Designing a nanobody against a Cupin 2 barrel protein

The target is a Cupin 2 conserved barrel domain-containing protein from Actinomycetes: MDARRVRRWSVVLQPGEALDYVAADWADTLVVVTRGELELECRSGRRARFAAGAVLAPAAIPVRRLLNPGPEPLMLSAVARRPHR

The starting binder is a nanobody (VHH) of 126 residues: QVQLQESGGGLVQPGSSLRLSCAASGFTFSEYGMHWVRQAPGKGPEWVSIIDPGSLEINYATSVKGRFSISRDNPSKTLYLQMNSLRPEDSAVYYCARAKNPRIYYIGDLDGLAYRGQGTQVTVSS

Folding the sequences together gives this model.
Amino acid sequence: MDARRVRRWSVVLQPGEALDYVAADWADTLVVVTRGELELECRSGRRARFAAGAVLAPAAIPVRRLLNPGPEPLMLSAVARRPHR
Amino acid sequence: QVQLQESGGGLVQPGSSLRLSCAASGFTFSEYGMHWVRQAPGKGPEWVSIIDPGSLEINYATSVKGRFSISRDNPSKTLYLQMNSLRPEDSAVYYCARAKNPRIYYIGDLDGLAYRGQGTQVTVSS
Repeated sequence: MDARRVRRWSVVLQPGEALDYVAADWADTLVVVTRGELELECRSGRRARFAAGAVLAPAAIPVRRLLNPGPEPLMLSAVARRPHR
Repeated sequence: QVQLQESGGGLVQPGSSLRLSCAASGFTFSEYGMHWVRQAPGKGPEWVSIIDPGSLEINYATSVKGRFSISRDNPSKTLYLQMNSLRPEDSAVYYCARAKNPRIYYIGDLDGLAYRGQGTQVTVSS
């Protein structure tokens, strides 16, 4: 019997906090910004911002860090499918 | 060194309530997500609940949702699990566990967990 697994996690960053991007943690991942505003810092140093409700696939972007630029907690909801072999 | 000590288990009748506690030391408790995990005899571990450091992300296994409530008190470095409407299938050793990453809160799986305590036995007799 072939069973699919879904891995879910959340990220909470307080104002001004950042999380280093580790590609293995975010492979095949869809991310929703559920609260606050997400800023992605790319490896080039360029930055992009995503408001609550935004949906993104971080693996498609050369991400270096995730940041909370705003005054309220940033909350992300992430889901990924584990490869079936 | 990280230490977690669970307490509050016991033998109770179905429909009863219990409150579990987990005393934490050896790390900055207020910086980590905390989990409850349980293991019944002859079964693998089952994830029960998560709470983030600020109590903004709280989630439960579907088998306990609506009956169990996770909470924490950061000044006293204590994690709690209020268990209501207990059933025989809730019988297990209950462990608290610390997240590996202080910022990532895995829901419904065990891969993101480090350190767990020795556990506290909950037995619900039918």

Residues are numbered sequentially along each chain, not by an antibody scheme. The site centres on the target strand from R7 to L13, with E17, A18, L19, P73, M75 and R82 around it. The binder's CDR3 loop pairs with this strand through backbone hydrogen bonds, and its D109 and D111 form salt bridges with target R7 and R82. CDR2 meets the target at S10, P73 and M75.

Every structure and outcome here is computed, and none is measured. Each round makes a replacement in the best binder so far, called the baseline.

1. Binder Y106, in CDR3, rests against target R7 and W9. What does Y106→L do? Result: The replacement is predicted to be harmful. Leucine still reaches W9 but not R7, and binder D111 also loses its salt bridge with R7. A flat aromatic ring can lie against both arginine and tryptophan, and the smaller leucine probably cannot span the pair.

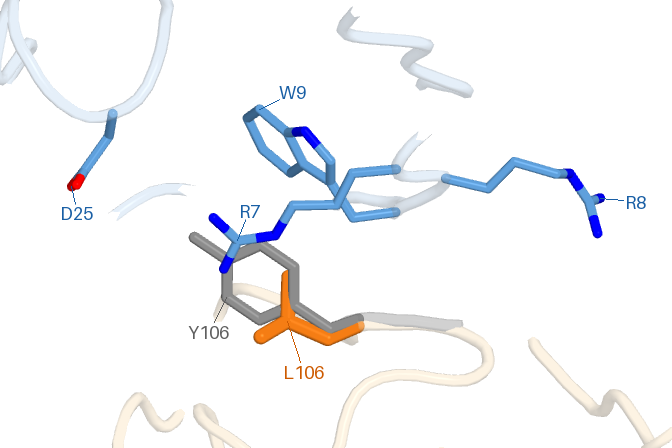
Y106→L, with the old side chain in gray, the new one in orange, and target R7, R8, W9 and D25 in blue. Each close-up shows one of several predicted models, with close polar atoms joined by dashes; the text goes by what most predictions agree on, which may be fewer bonds.

2. In CDR3, R103 forms a salt bridge with target E17, hydrogen-bonds to the A18 backbone and touches L13 and L19. How does R103→H fare? Result: It is predicted to be harmless but no better, so arginine stays. Histidine keeps L13 and hydrogen-bonds to E17 and the V12 backbone, while binder Y105 loses contact with target V11. The new bonds may roughly offset what is lost.

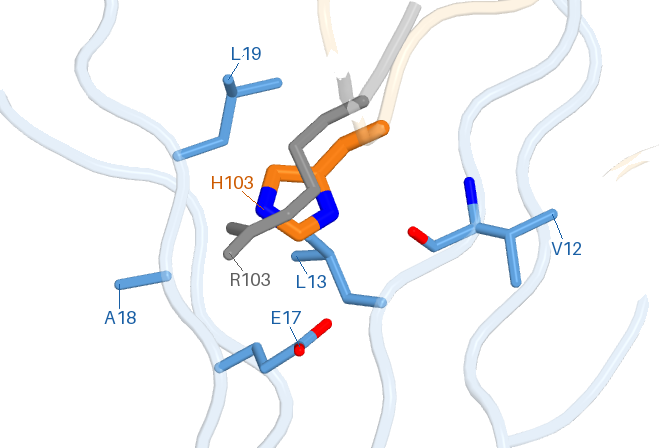
R103→H beside target V12, L13, E17, A18 and L19.

3. Binder E57, in CDR2, touches target S10 and hydrogen-bonds to it. What follows from E57→L? Result: The variant comes out far behind in the prediction. Leucine lies against target S10 and M75 without the hydrogen bond, and binder I107 loses its packing against target R8. Added nonpolar contact seems a poor trade for a polar partner to the serine.

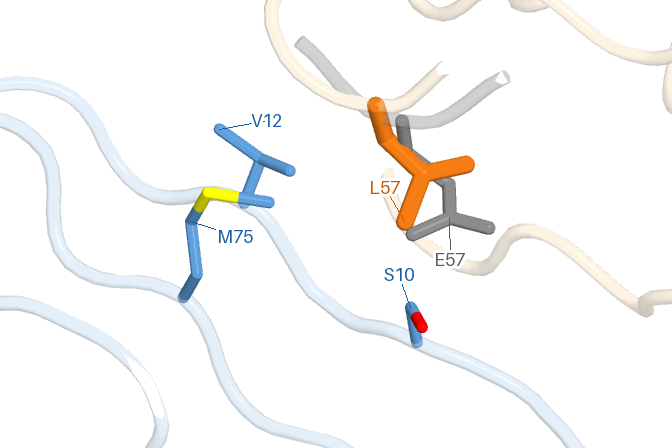
E57→L with target S10, V12 and M75.

4. What if Y106→Q puts an amide where the binder's ring meets target R7 and W9? Result: This is predicted to be harmful. Glutamine only grazes target R8 and W9. Binder R103 gains a backbone hydrogen bond with target V12, but binder R103, Y105 and D111 lose their respective contacts with target L19, V11 and R82. A flexible polar chain probably cannot supply the ring's broad face.

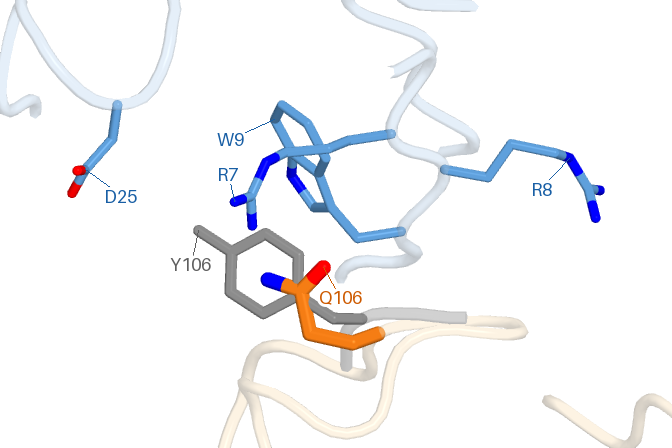
Y106→Q near target R7, R8, W9 and D25.

5. I107, in CDR3, pairs its backbone with target R8 and sits against R8 and W9. How does the binder respond to I107→D? Result: It falls far behind in the prediction, and the complex cannot be modelled reliably. There are no new contacts to read, but burying a charge where a hydrocarbon sat is likely to be costly, even beside an arginine.

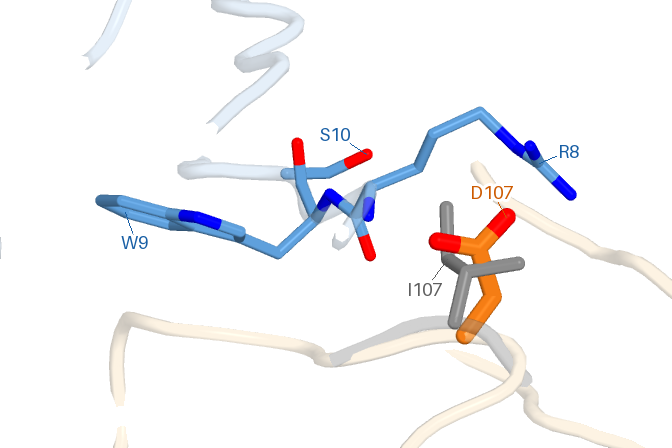
I107→D alongside target R8, W9 and S10.

6. Binder L56, in CDR2, leans on the nonpolar target residues P73 and M75. What comes of L56→F? Result: Phenylalanine comes out behind in the prediction. It touches the same residues, and binder Y105 even gains packing against target S10. The contacts do not explain the loss, though the rigid ring may fit less comfortably.

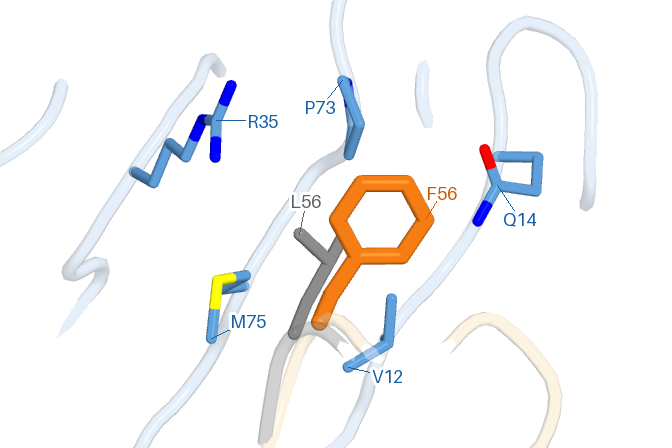
L56→F among target V12, Q14, R35, P73 and M75.

7. I107→Q places a neutral polar group where the binder's isoleucine meets target R8 and W9. What is the effect? Result: The replacement is predicted to be very harmful, and no dependable binding arrangement emerges. Since glutamine is uncharged, the problem it shares with aspartate is probably polarity or the loss of isoleucine's shape.

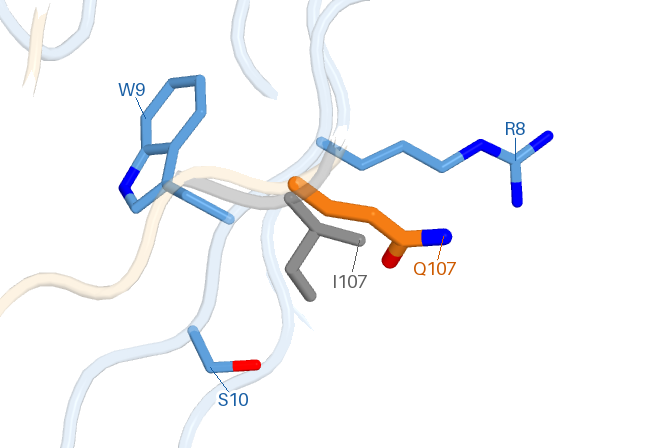
I107→Q next to target R8, W9 and S10.

8. What happens when L56→E brings an acid to the binder position that touches target P73 and M75? Result: The prediction puts this variant far behind. Glutamate stays against P73 but loses M75. This nonpolar patch probably offers a carboxylate little in return for the water it must shed.

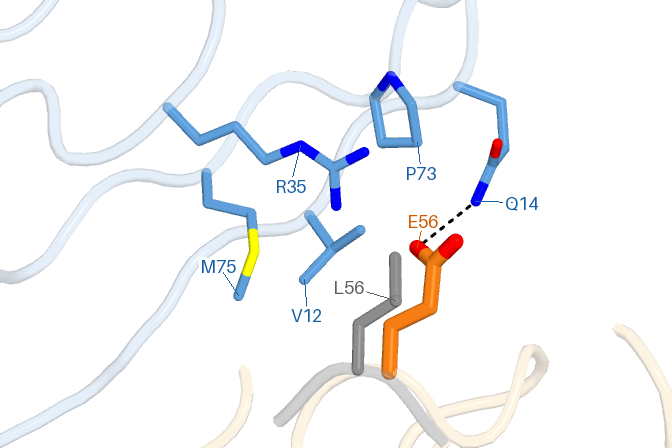
L56→E with target P73, M75 and their neighbours.

9. Binder D52, in CDR2, only brushes target V12. How does the bulkier D52→W do? Result: It is predicted to be very harmful, leaving the binder's placement uncertain. Tryptophan may be too large for the space, or aspartate may help shape the loop, but neither idea can be checked against contacts.

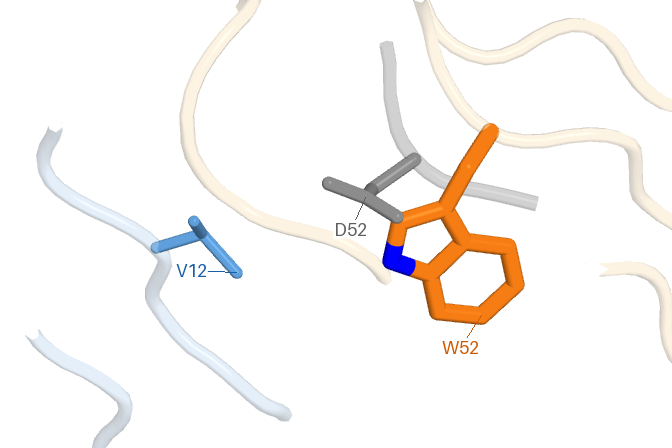
D52→W beside target V12.

10. Y105, in CDR3, pairs its backbone with target S10 and touches V11 and V12. Where does Y105→H leave the design? Result: It comes out ahead in the prediction and becomes the baseline. Histidine keeps the backbone bond and now lies against S10 and V12. Its smaller ring may settle more easily along the target strand.

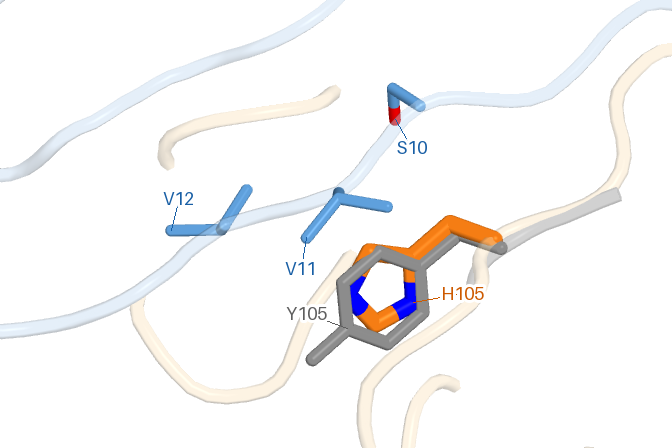
Y105→H along target S10, V11 and V12.

11. Binder E57 still touches and hydrogen-bonds to target S10. What does E57→Y change? Result: Tyrosine is predicted to be very harmful. It contacts target S10 and M75 but makes no hydrogen bond. Binder L56 loses M75, and binder R103 loses its bond to the target A18 backbone. As with leucine, extra packing apparently cannot replace glutamate's bond to the serine.

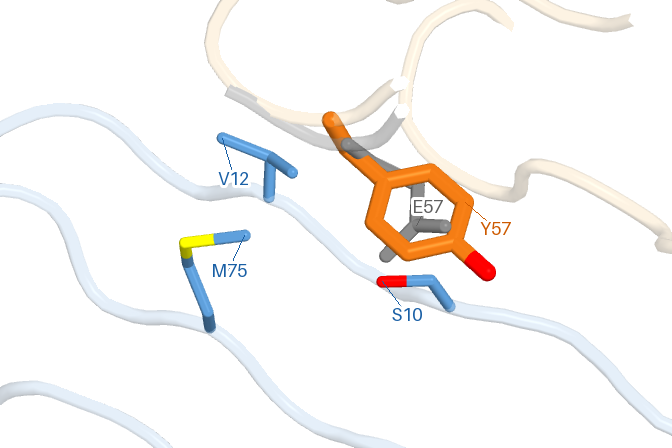
E57→Y near target S10, V12 and M75.

12. Binder H105 lies against target S10 and V12, with a backbone bond to S10. How does H105→M compare? Result: Methionine comes out behind in the prediction, although it keeps these contacts and adds target V11. The contacts alone give no reason. A compact polar ring may suit the spot better than a flexible nonpolar chain.

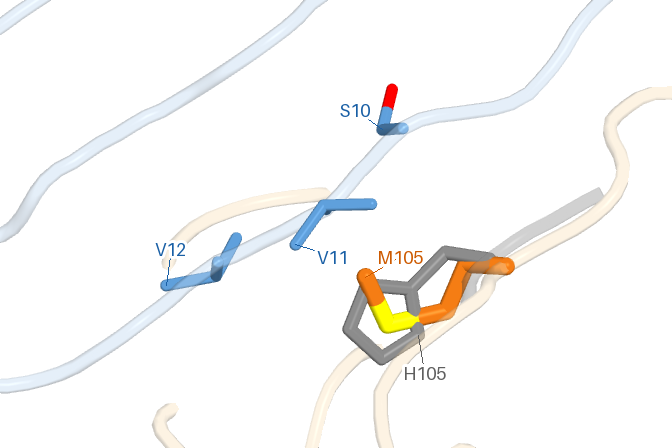
H105→M with target S10, V11 and V12.

13. In the baseline, I104 of CDR3 rests on target W9. What does its isomer do in I104→L? Result: The replacement is predicted to be helpful and joins H105 in the baseline. Leucine keeps W9 and reaches the target's helical residues D25 and W26. Branching farther from the backbone probably allows that reach, which seems to outweigh binder R103 losing target L13 and binder H105 losing target V12.

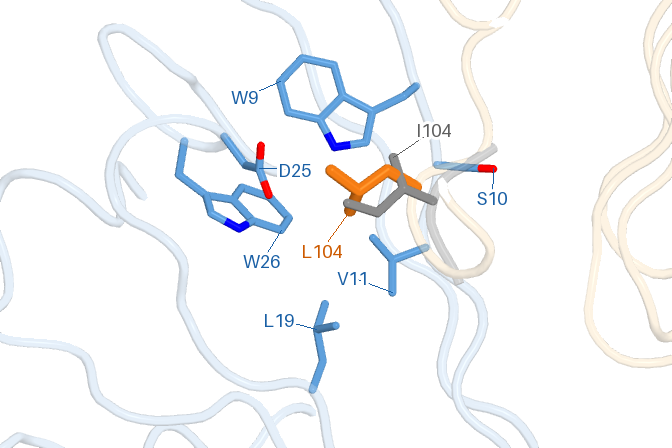
I104→L among target W9, S10, V11, L19, D25 and W26.

14. D52→L swaps the binder's acid, which just skims target V12, for a nonpolar group of similar size. How does that turn out? Result: The variant lands far behind in the prediction. Leucine sits against V12, and contacts shift elsewhere. Binder L56 gains target R35, binder E57 loses packing against target S10, and binder R103 trades target A18 and L19 for V12 and L13. Together with the tryptophan result, this suggests that aspartate helps position the loops.

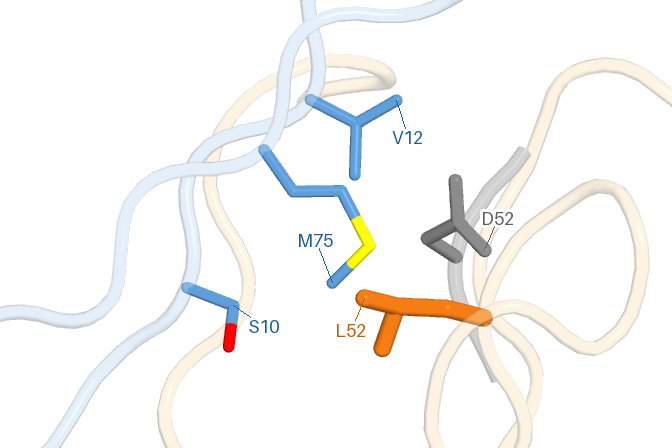
D52→L near target S10, V12 and M75.

15. With L104 and H105 in place, binder I107 touches target R8 and pairs with its backbone. What does I107→D do in this setting? Result: It is again predicted to be very harmful, with no trustworthy model of the complex. The changes nearby do not appear to relax this position's preference for a nonpolar side chain.

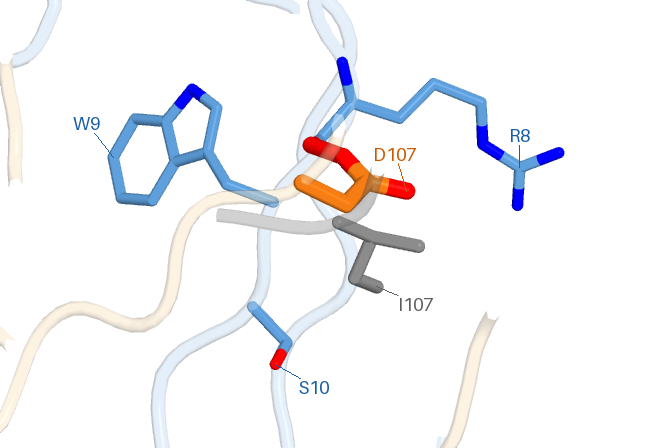
I107→D with target R8, W9 and S10.

16. What if Y106→W enlarges the binder's ring against target R7 and W9? Result: Tryptophan comes out far behind in the prediction. It touches both residues, so lost contacts are no explanation. Taken with leucine and glutamine, it suggests that tyrosine's particular size, shape or hydroxyl matters beyond being aromatic.

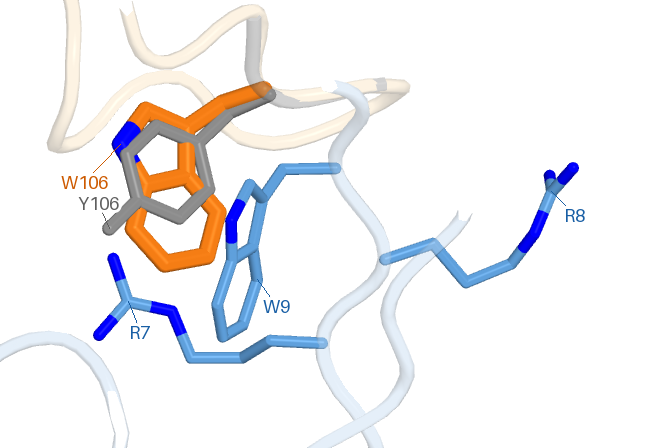
Y106→W beside target R7, R8 and W9.

17. Binder I107 lies against target R8, with the two backbones hydrogen-bonded. How does I107→W fare? Result: The larger side chain is predicted to be harmful, though it keeps both interactions and adds target W9. Its nonpolar surface may preserve the binding arrangement where aspartate and glutamine do not, while its bulk probably fits less well than isoleucine.

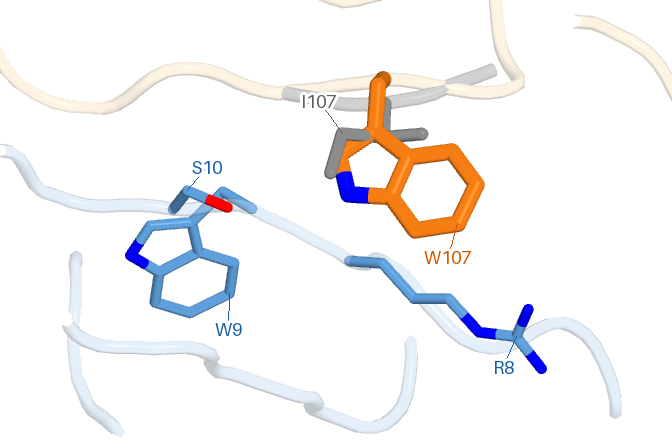
I107→W alongside target R8, W9 and S10.

18. Binder H105 now touches target S10 and V11 and retains its backbone bond to S10. What follows from H105→E? Result: Glutamate is predicted to be very harmful, and the binder cannot be placed with any certainty. A negative charge against this uncharged stretch of strand would plausibly lose water without gaining a salt bridge.

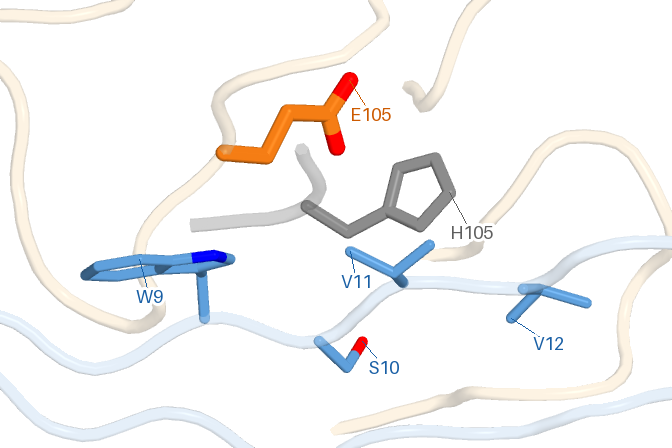
H105→E, laid onto the earlier design's pose, with target W9, S10, V11 and V12.

19. I107→V trims a carbon from the binder residue that touches target R8 and pairs with its backbone. What is the effect? Result: The prediction places valine behind. The backbone bond survives, but the packing against R8 goes, as does the hydrogen bond from binder E57 to target S10. Valine suits a strand but seems too short here.

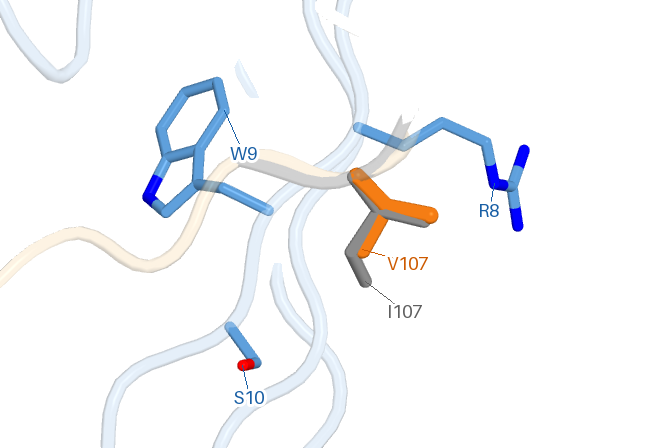
I107→V next to target R8, W9 and S10.

The best design carries I104→L/Y105→H and comes out far ahead of the start in the prediction, with a confidently modelled interface. Its sequence is: QVQLQESGGGLVQPGSSLRLSCAASGFTFSEYGMHWVRQAPGKGPEWVSIIDPGSLEINYATSVKGRFSISRDNPSKTLYLQMNSLRPEDSAVYYCARAKNPRLHYIGDLDGLAYRGQGTQVTVSS

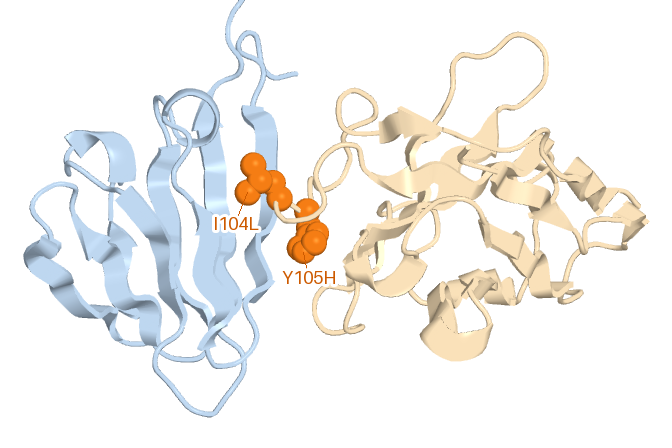
The final complex, with the target in pale blue, the binder in pale orange and the side chains of I104→L/Y105→H as orange spheres.

What does this target want from a binder? The predictions favor a CDR3 that runs along the target strand, with backbone bonds from binder positions 105 and 107 to target S10 and R8. They favor leucine at 104 to reach target W9, D25 and W26, a compact histidine at 105, tyrosine at 106 against target R7 and W9, and a medium-sized nonpolar isoleucine at 107. Position 103 accepts arginine or histidine, each a polar partner for target E17. Binder D109, never varied, keeps its salt bridges with target R7 and R82.

In CDR2, the predictions favor leucine at 56 against target V12, P73 and M75, glutamate at 57 to hydrogen-bond with target S10, and aspartate at 52 despite its scant contact. They disfavor acids at 56, 105 and 107, glutamine at 106 or 107, and leucine or a large ring at 52 or 57. Side chains bulkier than the favored ones at 56, 106 and 107, or smaller at 106 and 107, are also predicted to weaken binding, sometimes with every contact kept.